The target is a bacterial rubrerythrin diiron-binding domain-containing protein.

Target sequence: MNKDEKLEALNLALTNEKKEKEFYLMHAGRTKNKIGKDMFLSIAADEDVHYSKLLELYGKLEERGKWPEDFEATMSSSKLGVIIDRVINEAANSGEVDAEDERAVEIAIDFEREAEDFYKKLAGKAENESERDFFDMLASFEREHRLSLEDTLDYFRDPQEWLERKGGRHLDGA

Starting minibinder: NRLKKLTKEQRELALELLQENYFDTVEEFAEMLGEYYDEEDEEAFQETMEEKDEFVEEINEFRQAILSA

Here is the predicted structure of the unmutated complex.
Amino acid sequence: MNKDEKLEALNLALTNEKKEKEFYLMHAGRTKNKIGKDMFLSIAADEDVHYSKLLELYGKLEERGKWPEDFEATMSSSKLGVIIDRVINEAANSGEVDAEDERAVEIAIDFEREAEDFYKKLAGKAENESERDFFDMLASFEREHRLSLEDTLDYFRDPQEWLERKGGRHLDGA
Amino acid sequence: NRLKKLTKEQRELALELLQENYFDTVEEFAEMLGEYYDEEDEEAFQETMEEKDEFVEEINEFRQAILSA
């Protein structure tokens, strides 16, 4: 991709990340289920990190006309596993899940899949290893979000079965 | 720089407390956003999003100051 095509792709990424942040924060404020709320807030925090990094990259690419060699691409992932551990210990008191909660998670799974595919395409068009690795890392984060949301959806649909599976409880006939 | 030289342990604690403050505050913003969404008050929703984004910028500045201390 030339410079203008890269800037256009980064603008699309920034727009999508902003829309995702709004979606997650709004549903975090609406839901009455603590596990859903914590998941939405944690993914929104990741989107804040992604947005800030993409904005920094956009500015440097626009100014220099080329991929910035001093760009620190590494990003911390959210602690989604901590949320899962809390569910195991607190599930009976997590609050009600309504149909809007389930629908929100279903919608989120779809746009996280689309985001993963989008970043994979950008990685495939990368001109160097640094550029490819950055977009591969973003794709990996979106994949982790999708998998965590799929797990959350399983919890919403059948909390008892989910707890038995995640709690590590072994039922050897008992 | 207001943040004088920190030990590694002090830096790690400061970052942890900053992250806690981030999540507590963003949760407050999320509650407001959920209410404005339910009320169909798009202007208040967008103003709240702008305030949240400004807060995140401040958090990012504090994080960088701690990392460089």
């Amino acid at each position: 991709m030339n410079k203008d095509e890269k800037l256009e792709a980064l603008n699309l990424a920034l727009t999508n990340e902003k829309k995702e942040k709004e979606f997650y924060l709004m549903h975090a404020g609406r839901t009455k289920n603590k596990i859903g709320k914590d998941m939405f807030l944690s993914i929104a925090a990741d989107e804040d990190v992604h947005y800030s990094k993409l904005l920094e990259l956009y500015g440097k690419l626009e100014e220099r006309g080329k991929w910035p060699e001093d760009f620190e691409a590494t990003m911390s992932s959210s602690k989604l596993g901590v949320i899962i551990d809390r569910v195991i210990n607190e599930a009976a008191n997590s609050g009600e899940v309504d149909a809007e909660d389930e629908r929100a998670v279903e919608i989120a799974i779809d746009f996280e899949r689309e985001a993963e595919d989008f970043y994979k395409k950008l990685a495939g068009k990368a001109e160097n290893e640094s550029e490819r690795d950055f977009f591969d890392m973003l794709a990996s984060f979106e994949r982790e979000h999708r998998l965590s949301l799929e797990d959350t959806l399983d919890y919403f649909r059948d909390p008892q079965e989910w707890l038995e599976r995640k709690g590590g409880r072994h039922l050897d006939g008992a | 720089n207001r943040l004088k030289k920190l030990t590694k342990e002090q830096r790690e604690l400061a970052l942890e407390l900053l992250q806690e403050n981030y999540f507590d505050t963003v949760e407050e913003f999320a509650e407001m956003l959920g209410e404005y969404y339910d009320e169909e008050d798009e202007e208040a929703f967008q103003e709240t999003m702008e305030e949240k984004d400004e807060f995140v910028e401040e958090i990012n500045e504090f994080r960088q100051a701690i990392l460089s201390a």

All structures and effects on binding described here are computed from predicted models of the complex, and none is measured.

## Variant 1

A30M + Y37G is predicted to bind far worse than the starting design, which remains the template for further mutations. In the template, binder A30 rests against target L25 and A28, and binder Y37 lies on target M26. The variant has no reliable placement on the target. Methionine may crowd the alanine's space, while glycine removes the aromatic ring and tends to loosen a helix.

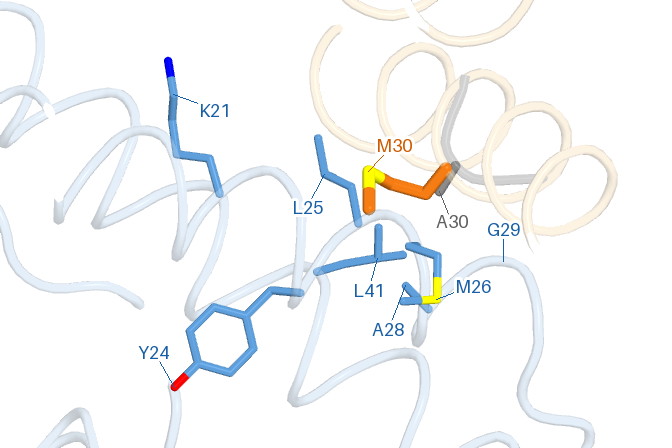
A30M overlaid on the template pose near target L25, A28 and G29, with the old side chain gray, the new one orange and target residues blue. In every panel, a dashed line is a polar contact in that particular model; the discussion ignores those that don't recur across predictions.

## Variant 2

With Y22N + A30D + V56P, the modelled interface deteriorates sharply and the pose becomes uncertain. Binder Y22 normally contacts target A45 and hydrogen-bonds to target D48, which binder V56 also touches. Each mutation is a plausible liability: asparagine has less reach than tyrosine, aspartate brings charge to a nonpolar patch, and proline disrupts helical hydrogen bonding.

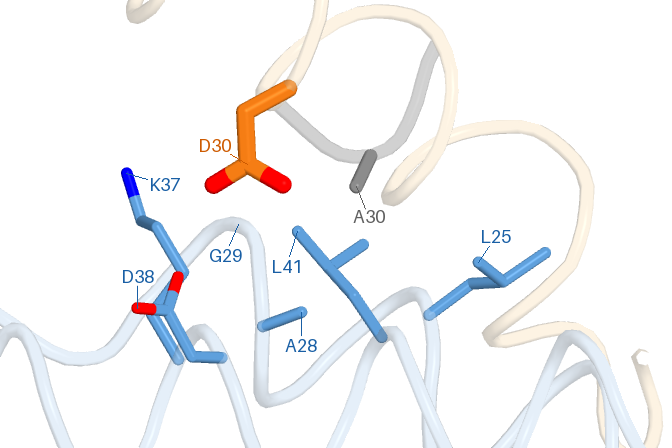
A30D overlaid on the template pose near target L25, A28 and L41.

## Variant 3

Y22A + E31D + Y37H is computed to be strongly unfavorable. No dependable complex emerges, so the explanation rests on the old contacts. Alanine cannot supply the hydrogen bond of Y22, aspartate shortens the side chain that forms a salt bridge with target K37, and histidine offers target M26 a smaller, more polar ring.

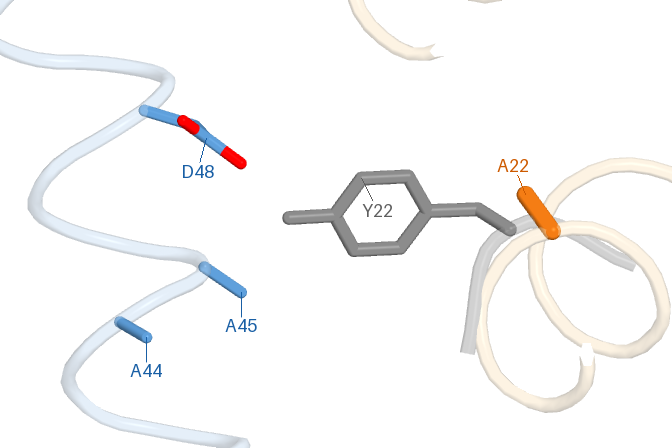
Y22A overlaid on the template pose beside target A44, A45 and D48.

## Variant 4

Y22I + Y37L + V56N is predicted to bind much worse, and its position on the target is unresolved. Both tyrosines become aliphatic, staying hydrophobic but losing their flat rings and hydroxyls. Hydrophobicity alone may be insufficient there, although the polar replacement for V56 could also be responsible.

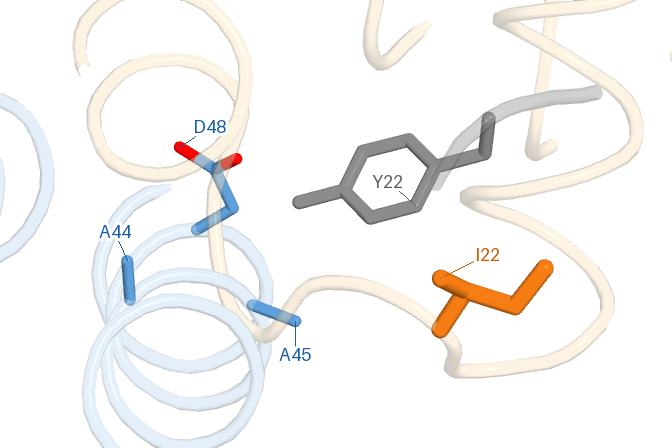
Y22I overlaid on the template pose beside target A44, A45 and D48.

## Variant 5

The modelled interface deteriorates greatly with E31F + Y37N + D53E, leaving no trustworthy pose. Phenylalanine cannot replace the salt bridge from binder E31 to target K37, and asparagine has little nonpolar surface for target M26. Binder D53 pairs with target K21 but also lies near the like-charged target D48, so a longer acid might upset that balance.

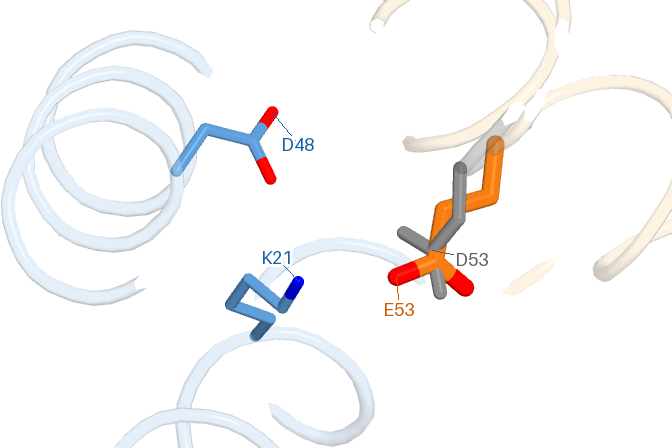
D53E overlaid on the template pose with target K21 and D48.

## Variant 6

Y22M + E31Q + Q46N is computed to be highly unfavorable, with no well-defined binding mode. Methionine gives up the hydrogen bond to target D48, and glutamine keeps the shape of E31 without the charge that attracts target K37. Binder Q46 only grazes target E22, making its shortening a less obvious cause.

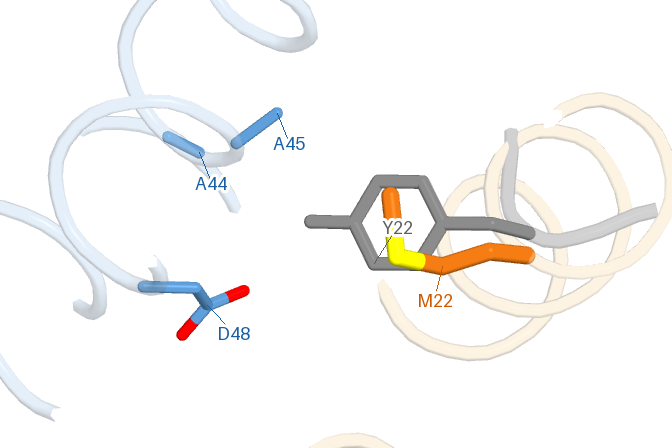
Y22M with target A44, A45 and D48.

## Variant 7

M49R + V56G is predicted to bind far worse and cannot be placed with confidence. In the binder's second helix, M49 lies against target E22 and L25. Arginine could in principle pair with the glutamate, but is a poorer partner for leucine. Glycine removes the side chain touching target D48 and may weaken the helix.

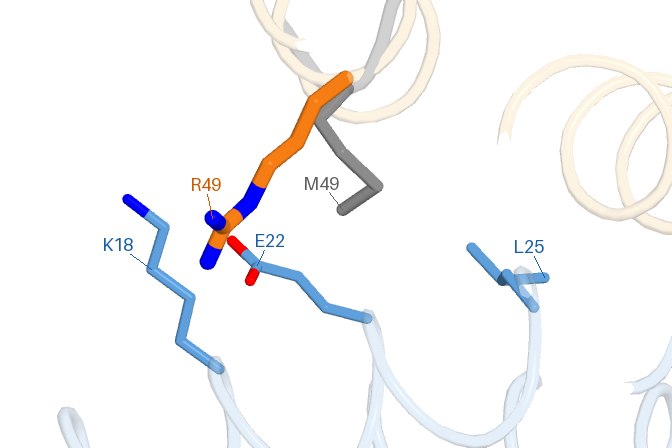
M49R overlaid on the template pose near target K18, E22 and L25.

## Variant 8

Under E27D + V56M, the modelled interface deteriorates severely and no longer has a clear geometry. Binder E27 both forms a salt bridge with target K37 and leans on target L41. Aspartate keeps the charge but may be too short for both roles, while methionine may fit poorly where the compact valine sits.

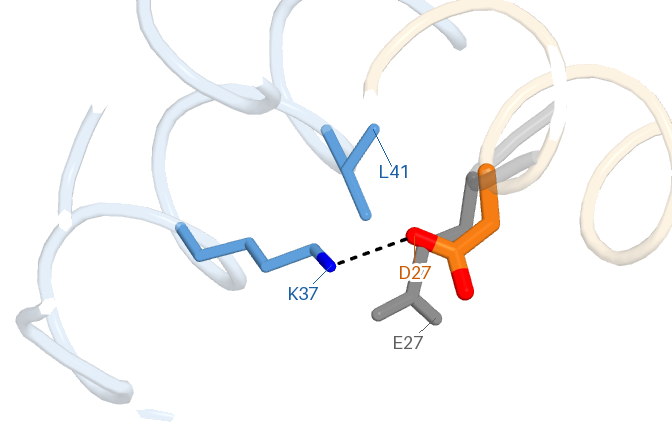
E27D with target K37 and L41.

## Variant 9

A30L + N60L is computed to be very unfavorable, and the resulting pose is unreliable. Leucine adds bulk where A30 already meets target L25 and A28. At position 60, it removes the binder's hydrogen bond to target S52. Added hydrophobic surface probably helps only where there is room for it and no polar partner is left unsatisfied.

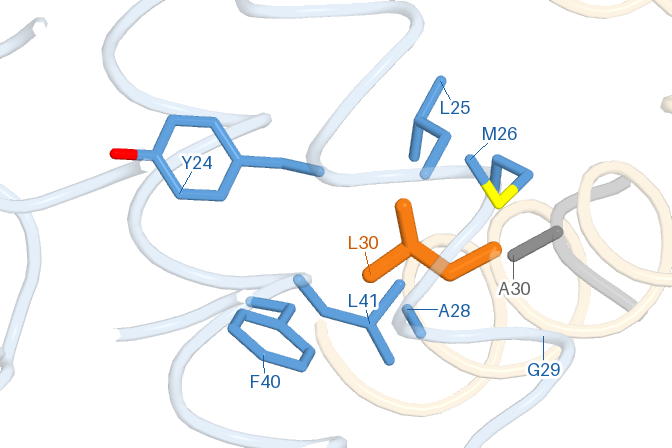
A30L overlaid on the template pose near target L25, A28, G29 and L41.

## Variant 10

Y22R + V26Y + L33A is predicted to bind much worse, without a convincing pose. Arginine might seem suited to target D48, but it replaces the ring lying on target A45. Binder V26 only brushes target L25 and L41, yet tyrosine may overfill that gap. L33A also trims a side chain that contacts target L25.

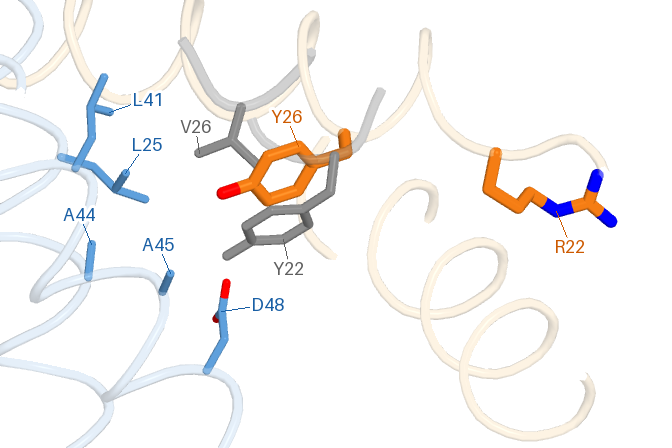
Y22R and V26Y overlaid on the template pose near target L25, L41, A45 and D48.

## Variant 11

The modelled interface deteriorates heavily with A30I + K52Y + D53E, and the new contacts cannot be trusted. Binder K52 touches target L25 and forms a salt bridge with target D48, though it sits near the like-charged target K21. Tyrosine trades that charge for a rigid ring. Isoleucine again enlarges position 30, and D53E again comes with other mutations, so the cause stays open.

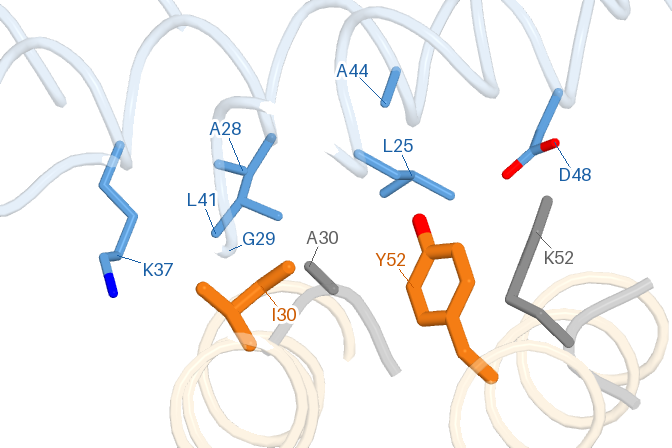
A30I and K52Y with target L25, A28, L41 and D48.

## Variant 12

E27A + V56L is computed to be strongly unfavorable, with no credible pose. Alanine forfeits the salt bridge to target K37 and probably the contact with target L41. Leucine is only a little larger than valine but differently branched, which may matter beside target D48. The starting design is still the template.

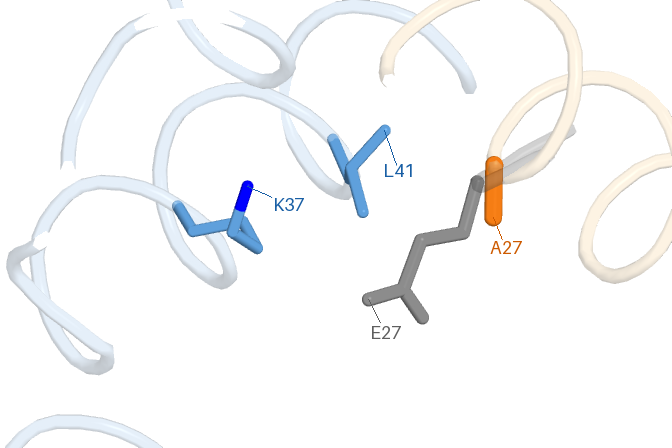
E27A with target K37 and L41.

## Variant 13

F23M + E35A + E57L is predicted to bind better and becomes the template. Binder F23 contacts target A45, whereas M23 reaches both A45 and L41, perhaps because its flexible chain follows the surface more closely. Binder E27 also gains close packing against target K37.

Positions 35 and 57 make no persistent target contact before or after. Alanine and leucine there might stabilize the binder's helices or help by reducing its negative charge, so the gain cannot be assigned to F23M alone.

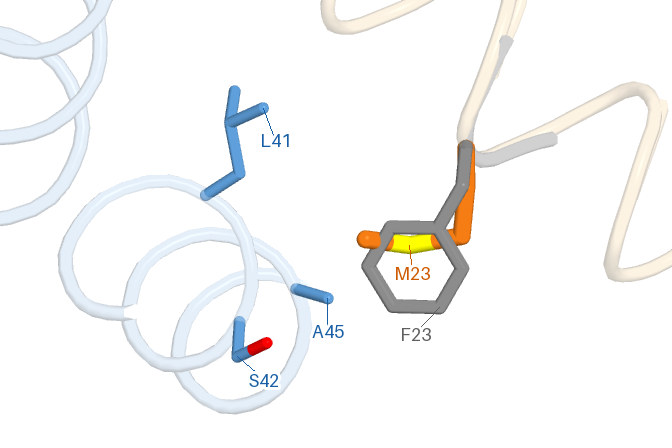
F23M with target L41, S42 and A45.

## Variant 14

On the new template, Y22W + M49N is computed to be very unfavorable and is not carried forward. The pose becomes uncertain. Tryptophan is aromatic but bulkier than tyrosine and lacks its hydroxyl for target D48. Asparagine withdraws much of the nonpolar surface that M49 presents to target E22 and L25.

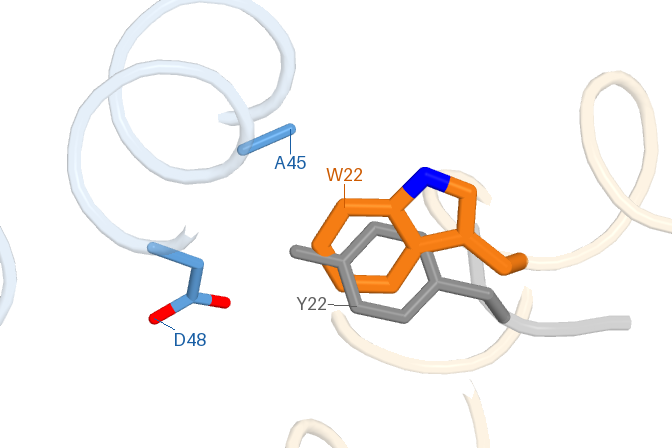
Y22W overlaid on the template pose beside target A45 and D48.

## Variant 15

With V26I + K52S, the modelled interface improves, and both mutations are kept. Where valine makes only marginal contact, binder I26 sits against target L41 and A45. One extra carbon seems to fill a space for which tyrosine may be too large.

Binder S52 gives up the lysine's contact with target L25 and its salt bridge to target D48, but replaces a likely repulsion from target K21 with a hydrogen bond. Binder Y22 now also rests against target D48, and binder M49 against target K21. Either mutation, or both, could account for the gain.

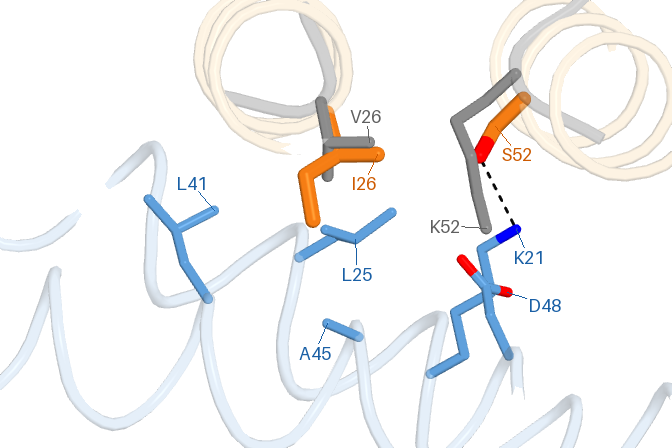
K52S and V26I with target K21, L25, L41, A45 and D48.

## The final design

The best design carries F23M + V26I + E35A + K52S + E57L. It has a confidently modelled interface and is predicted to bind far better than the start.

Final sequence: NRLKKLTKEQRELALELLQENYMDTIEEFAEMLGAYYDEEDEEAFQETMEESDEFVLEINEFRQAILSA

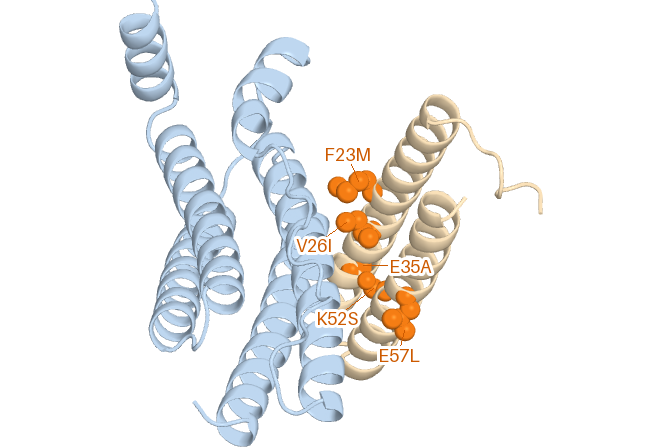
The final complex, with the target pale blue, the binder pale orange and side chains that differ from the start as orange spheres.

On the binder's first helix, the predictions favor medium-sized hydrophobic residues, M23 and I26, against target L41 and A45. Alongside them, Y22 offers a ring and a hydroxyl to target A45 and D48, and glutamates at 27 and 31 pair with target K37. A small A30 meets target L25 and A28, while L33 and Y37 cover target L25 and M26, respectively.

On the second helix, the favored design sets F45 against target E22 and M26, and M49 against target K21 and E22. A small polar S52 hydrogen-bonds to target K21, and D53 forms salt bridges with target K18 and K21. Binder V56 touches target D48, and binder N60 hydrogen-bonds to target S52.

The predictions argue against enlarging A30, replacing Y22, Y37, M49 or V56, shortening or neutralizing E27 and E31, and placing large rings at 26 or 52. Because every variant combines mutations, these cautions apply to combinations and remain inferences for any single position.